Client: The target is a bacterial BolA family transcriptional regulator: MENAQLLQSLEAVAGELAVEIRQEDLEGSSGGLYRLHGHACILVDRNLSVSERVDLMARSLARLPLDGVFMPPTVRQLLENRATPPPEASDAERP

The starting minibinder is: GSISISFDPNKREWTLNIDGKEVTVPSSNPAETPKQIKSIIKAEVKSWRARFEGYTFKIIDGNLFIFDENGEVLEAIELKDLQ

Computed backbone of the complex, before any changes:
Amino acid sequence: MENAQLLQSLEAVAGELAVEIRQEDLEGSSGGLYRLHGHACILVDRNLSVSERVDLMARSLARLPLDGVFMPPTVRQLLENRATPPPEASDAERP
Amino acid sequence: GSISISFDPNKREWTLNIDGKEVTVPSSNPAETPKQIKSIIKAEVKSWRARFEGYTFKIIDGNLFIFDENGEVLEAIELKDLQ
């Protein structure tokens, strides 16, 4: 799957999650996931290449709960490969 | 990391804490209102870059964004919530 197709799919996933995407000129910063008033948003530098946007979007969306979200299997695997541990890590005794 | 910003109305100082690094920004104007202090913080964000090597601060649409050494967002704070 090409980067342009991946980006389009990741933007659709953001829509399923009600995540707003904002593009701004960040002058050297890339952006990322943030929250205001309980609403998740992804800030994206206007000057990122398509491949850089895919990477930023994937890292950002991988931090959100993806259960029940419709997406192509390839996109789901991409996000799961980048997923961080759940924010509520109550099982700290695991080897 | 943890990021916080607070205002002490008695000392007229803003305190910014980023991952245990604390910076105090004095009010350059003794005027009493939080709106004036909020404006002072906006005007001084540009000068904060020299104090926080590797961290970047930007104000976009009334929100303070803080970026880490890799250019990724650490925190966003709506400045009007400080009123």
């Amino acid at each position: 799957m090409e980067n342009a197709q991946l980006l389009q799919s990741l933007e659709a996933v953001a829509g399923e999650l009600a995540v707003e995407i904002r593009q701004e000129d960040l002058e050297g910063s890339s952006g990322g996931l943030y929250r205001l008033h309980g609403h998740a948003c992804i800030l994206v530098d206007r000057n990122l290449s398509v491949s850089e946007r895919v990477d930023l979007m994937a890292r950002s969306l991988a931090r959100l709960p993806l259960d029940g979200v419709f997406m192509p299997p390839t996109v789901r695997q991409l996000l799961e490969n980048r997923a961080t541990p759940p924010p509520e890590a109550s099982d700290a005794e695991r080897p | 990391g943890s990021i916080s910003i607070s205002f002490d109305p008695n000392k007229r100082e803003w305190t910014l804490n980023i991952d245990g690094k604390e910076v105090t920004v004095p009010s350059s104007n003794p005027a009493e209102t939080p709106k004036q202090i909020k404006s002072i913080i906006k005007a001084e964000v540009k000068s904060w870059r020299a104090r926080f090597e590797g961290y970047t601060f930007k104000i976009i649409d009334g929100n303070l964004f803080i970026f880490d050494e890799n250019g990724e967002v650490l925190e966003a704070i709506e400045l009007k919530d400080l009123q």

Consultant: All structures and binding effects here are computed estimates that still need experimental confirmation.

Client: Would you expect D61L, F65P, F67M and D81S to destabilise the complex? Binder D61 sits near target E24, and D81 grazes H37. Binder F65 rests against target Y34 and L43, and F67 against L26, S29 and L43.

Consultant: Yes, it is likely destabilised, and no reliable binding arrangement emerges. Proline may disrupt the strand while removing an aromatic contact, though the four changes can't be separated.

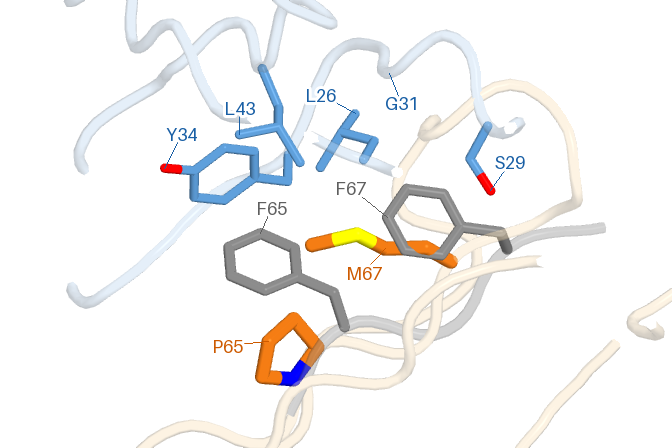
F67M and F65P overlaid on the earlier pose near L26, Y34 and L43, with old side chains gray, new ones orange and target residues blue. Throughout, dashed lines are the polar contacts of just the one model drawn; a bond that most other predictions lack is treated as absent in the text.

Client: Is a variant with F65I, N70Y, G71S and V73W tighter or looser than the template, our best design so far? Binder N70 brushes target S30. The G71 backbone hydrogen-bonds to target S30 and G31; V73 bonds likewise to G31 and contacts G31, G32 and L43.

Consultant: Predicted looser, with its placement uncertain. Tryptophan may crowd a loop lying so close to the target's backbone.

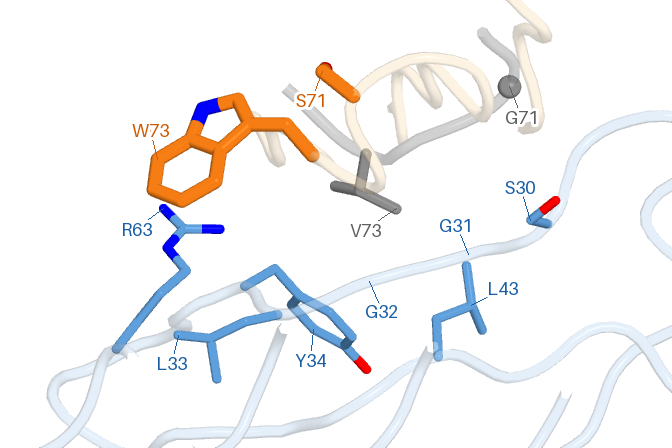
V73W and G71S overlaid on the earlier pose near target S30, G31 and G32.

Client: Where does F67Y with G71V land? Both alter the binder's contacts along target L26 to G31.

Consultant: Below the template in predicted binding, without a settled position. Glycine allows turns that valine resists, and tyrosine's hydroxyl may suit the leucines poorly.

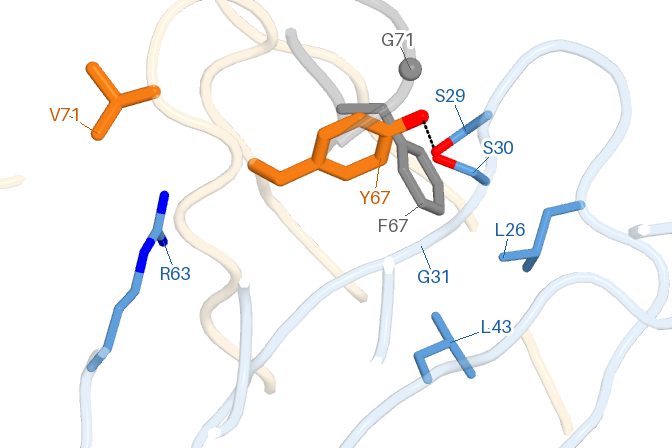
F67Y and G71V near target L26, S29 and S30.

Client: Would F67L, A76V and D81Y destabilise the complex? Besides the F67 and D81 contacts, this involves binder A76, against target Y34.

Consultant: No, stability likely stays about the same, and we keep the template. Binder L67 only skims the target, V76 still meets Y34, and Y81 grazes H37. Binder V73 loses its backbone bond but reaches Y34, and E78 reaches L36, so gains may offset losses.

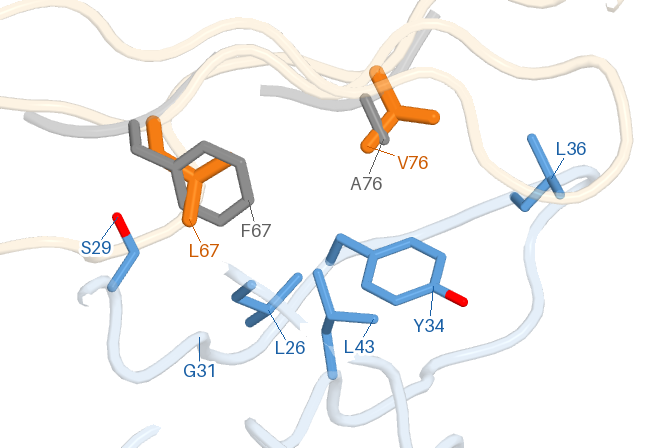
F67L and A76V near target L26, Y34 and L36.

Client: Is F65H with D81A tighter or looser? These replace the ring on target Y34 and L43 and a light contact with H37.

Consultant: Looser, by prediction, with no dependable fit. Since D81 is replaceable in the previous variant, I suspect polar histidine on that hydrophobic patch.

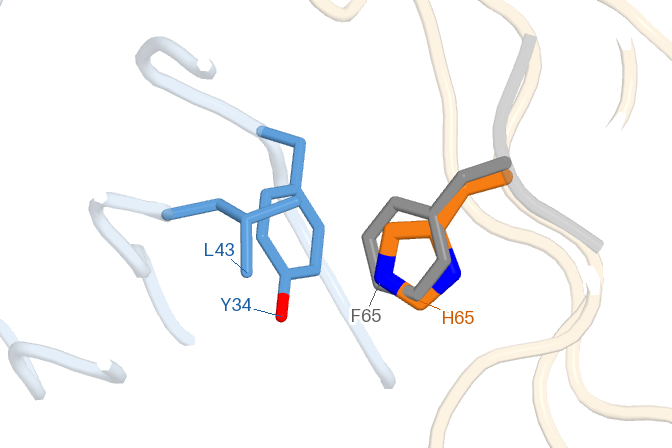
F65H near target Y34 and L43.

Client: Where do G71L, A76W and I77L land? G71 bonds to the target's loop, A76 meets its Y34, and I77 brushes its L36.

Consultant: Below the template, in the prediction, and the docking is unclear. Two very small residues become bulky, which may prevent close approach.

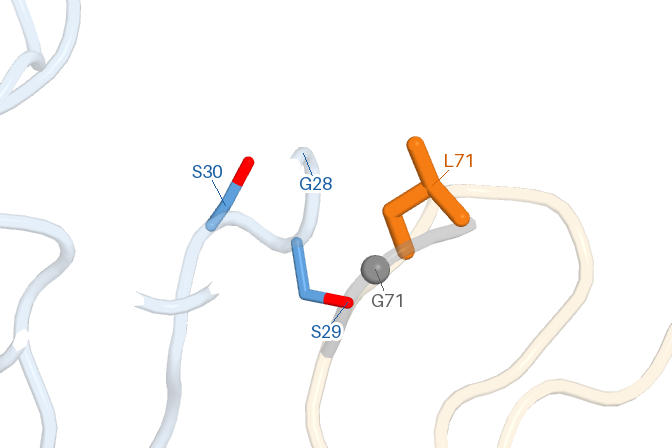
G71L near target G28, S29 and S30.

Client: Would I60Y, F65W, G71S and E72I destabilise the complex? Alongside the F65 and G71 contacts, binder I60 leans on target E24, and E72 forms a salt bridge with R59.

Consultant: Yes, likely so, and the binder finds no clear seat. Larger rings, the missing glycine or the missing charge could each contribute.

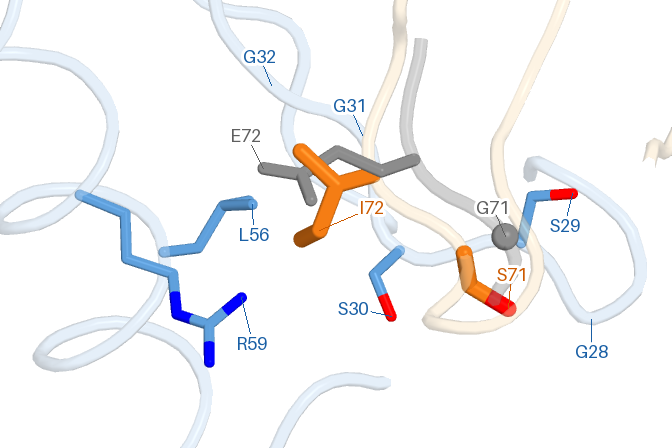
G71S and E72I near target S30, L56 and R59.

Client: Is G71D with E72K tighter or looser? The originals bond to target S30 and G31 and pair with R59.

Consultant: Predicted looser, with no trustworthy geometry. Lysine could repel R59, but losing glycine may be enough: every variant replacing it so far fares worse.

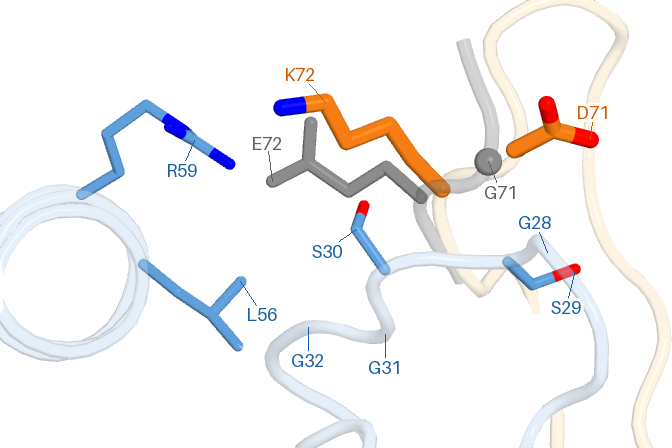
E72K and G71D near target S30, G31 and R59.

Client: Where do F67L, V73A, I77M and E78Q land? F67 and V73 share target L43, I77 grazes L36, and E78 hydrogen-bonds to H37.

Consultant: Below the template in computed binding, with the interface unresolved. F67L is tolerated in other company, but shrinking V73 as well may leave too little against L43.

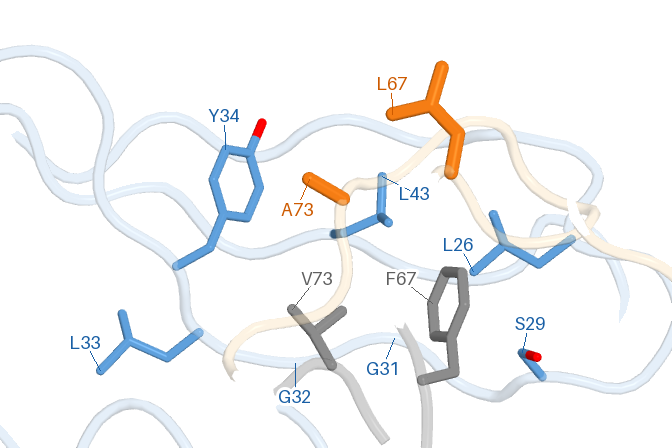
V73A and F67L overlaid on the earlier pose near target L26, G32 and L43.

Client: Would D61E, F67Y, N70M and V73T destabilise the complex? In order, the originals lie by target E24, L26, S30 and G31, with F67 and V73 also on L43.

Consultant: Yes, that is the prediction, and no convincing arrangement appears. Two hydroxyls enter largely nonpolar contacts, while the like charge near E24 remains.

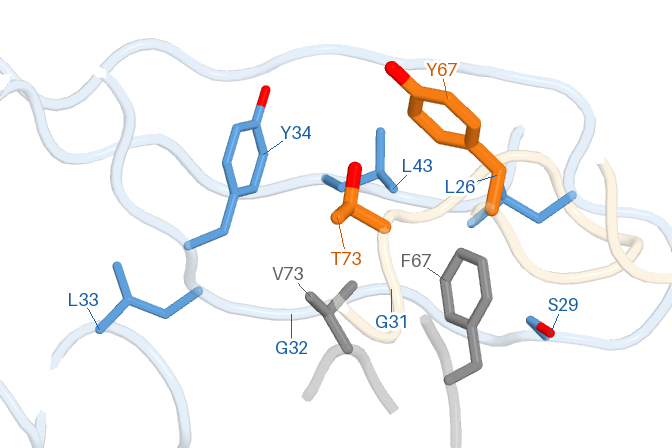
V73T and F67Y overlaid on the earlier pose near target L26, G31 and L43.

Client: Is V73L with E78D tighter or looser? V73 covers target G31, G32 and L43, and E78 bonds to H37.

Consultant: Predicted tighter, so this becomes the template. Binder L73 keeps the backbone bond and valine's contacts while reaching target Y34. D78 retains the H37 bond and settles against L36. Fuller coverage of the hydrophobic surface is a plausible reason, though neither change is isolated.

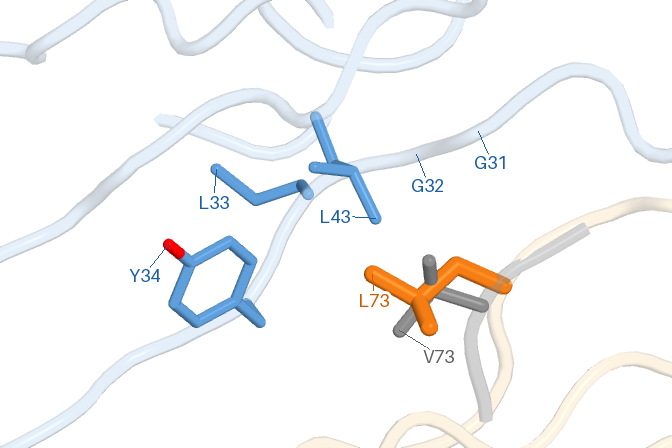
V73L near target G31, Y34 and L43.

Client: Where do S2N, N17D, E72F and E75Q land? Only E72 has a steady contact, its salt bridge to target R59.

Consultant: Above the template in predicted binding, and all four carry forward. Binder F72 lies against target S30, L56 and R59, N2 grazes R94, and K58 now rests on E27. The ring may more than repay the salt bridge by covering leucine and arginine's hydrocarbon stem, but the other changes could contribute.

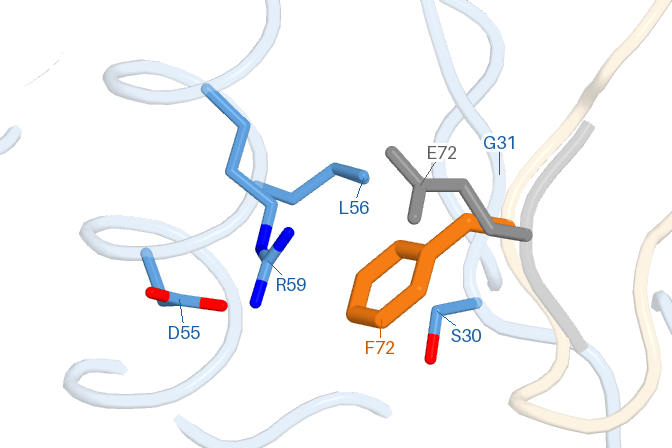
E72F near target S30, L56 and R59.

Client: Would N10K and L74I destabilise the complex? Neither binder residue touches the target steadily.

Consultant: No, stability is likely about unchanged, and the template stays. The new side chains also make no lasting contact, and only details around target H37 and E27 shift.

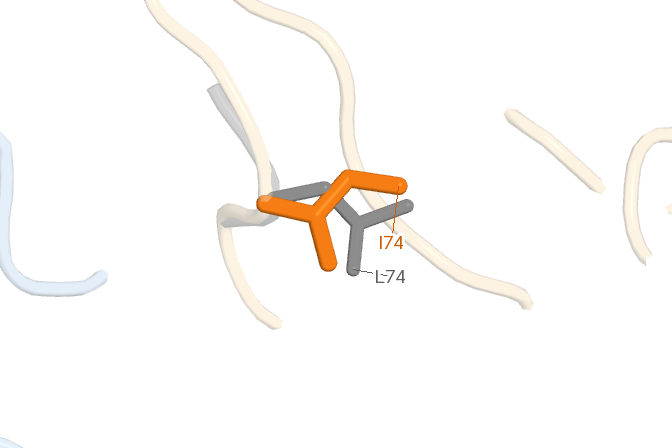
L74I, with no target residue close enough to draw.

Client: Is the F67S, F72W, A76F and I77L variant tighter or looser? F67 covers target L26, S29 and L43, F72 covers L56 and R59, and A76 and I77 adjoin L36.

Consultant: Predicted far looser, with no credible placement. Serine gives up a large hydrophobic contact, and the bigger rings may crowd the interface.

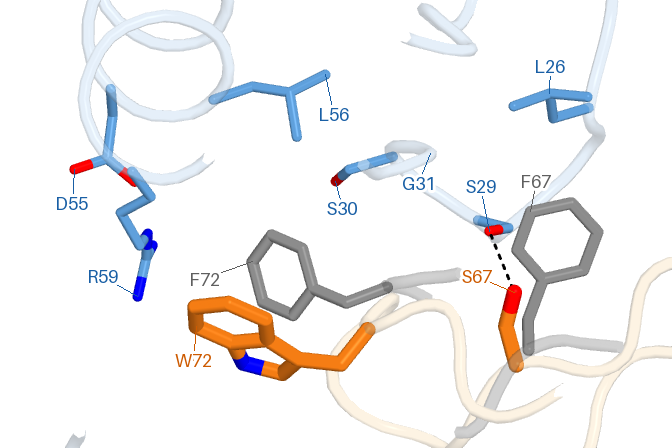
F72W and F67S near target L26, L56 and R59.

Client: Where does L73Y with D81S land? Binder L73 meets target G31, G32 and Y34, and D81 now hydrogen-bonds to H37.

Consultant: Far below the template, as predicted binding goes, and its position is uncertain. Tyrosine may be too large here, echoing tryptophan, although losing the aspartate's bond could also matter.

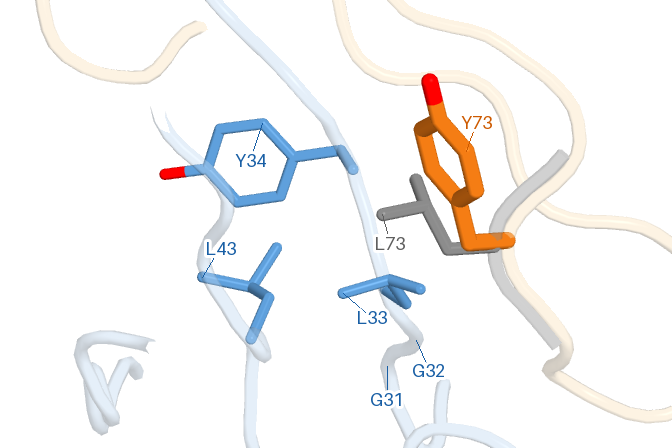
L73Y near target G31, G32 and Y34.

Client: Would R49N, A50T and F52L destabilise the complex? These sit in the binder's helix and the following loop, without steady target contacts.

Consultant: No, the complex is likely stabilised, and this is the new template. The new residues make no steady contacts either. However, binder I60 gains a backbone hydrogen bond to target R22 and F65 rests against that arginine, while L73 loses some contact with G31. Any effect is presumably indirect, and the contacts don't reveal how it arises.

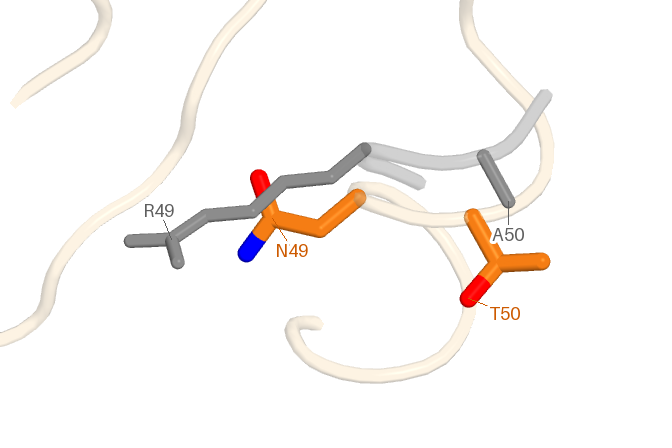
R49N and A50T, with no target residue close enough to draw.

Client: Is the K58H, F65D, F67T and A76I variant tighter or looser? Binder K58 pairs with target E27 and bonds to the L26 backbone. The phenylalanines flank target L43, and A76 meets Y34 and L36.

Consultant: Far looser in the prediction, with no well-defined complex. It gives up both rings and the lysine, and puts a charge on a hydrophobic patch, probably too much at once.

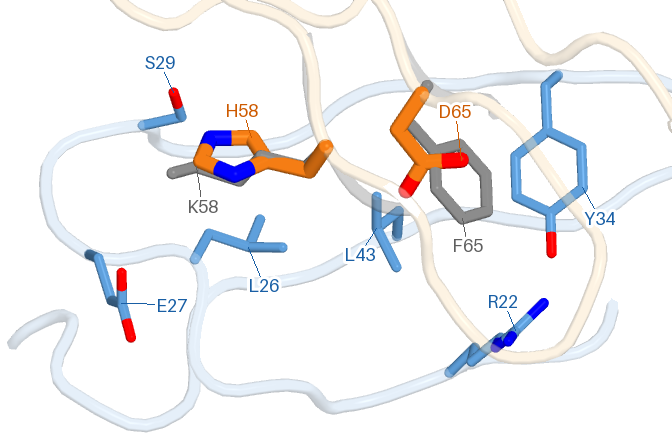
K58H and F65D overlaid on the earlier pose near target E27, Y34 and L43.

Client: Where does S47R with L74I land? Neither original has a steady target contact.

Consultant: Below the template in predicted binding. The replacements stay off the target, yet binder I60, N63 and F65 lose their contacts with target R22, while L73 regains contact with G31. L74I makes little difference alongside N10K, which tentatively points to S47R.

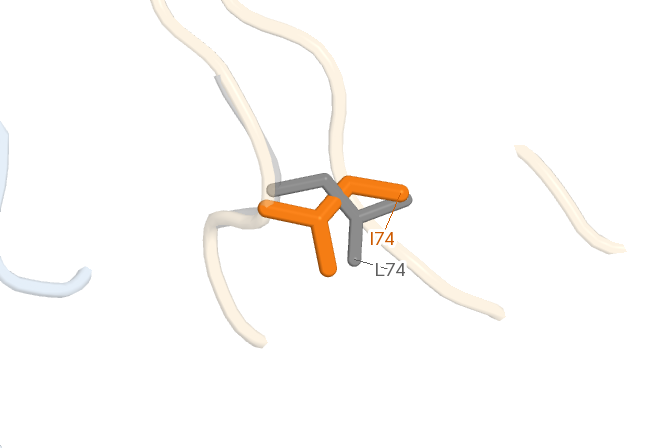
L74I, with no target residue near enough to show.

Client: Which design is best overall?

Consultant: The one carrying V73L, E78D, S2N, N17D, E72F, E75Q, R49N, A50T and F52L. It is predicted to bind far better than the start, with a confidently modelled interface: GNISISFDPNKREWTLDIDGKEVTVPSSNPAETPKQIKSIIKAEVKSWNTRLEGYTFKIIDGNLFIFDENGFLLQAIDLKDLQ

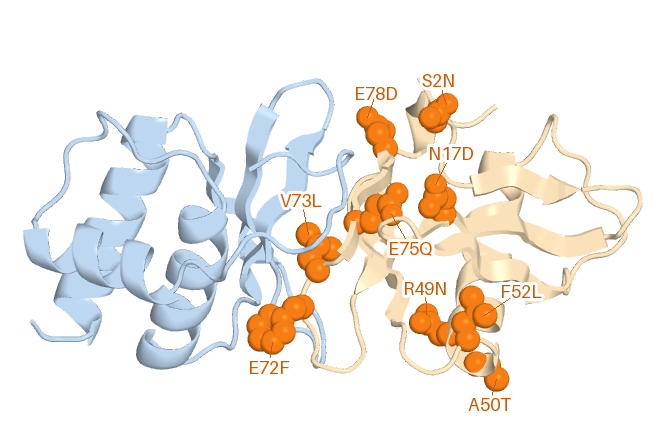
The final complex, target pale blue and binder pale orange, with side chains that differ from the start as orange spheres.

Client: What does this target want from a binder?

Consultant: The predictions favor hydrophobic cover over target L26, Y34 and L43: phenylalanine at binder 65 and 67, leucine at 73, and a small residue at 76. They favor glycine at 71, with backbone bonds from 71 and 73 to the target's S30 and G31 stretch, and phenylalanine at 72 against L56 and R59.

Around that core, the best design pairs binder K58 with target E27, holds R22 through I60, D61 and N63, and bonds to H37 through D78 and D81.

The predictions argue against replacing G71, putting polar residues at 65 or 67, or placing large aromatics at 73 or 76. Every variant combines changes, so these preferences remain inferences.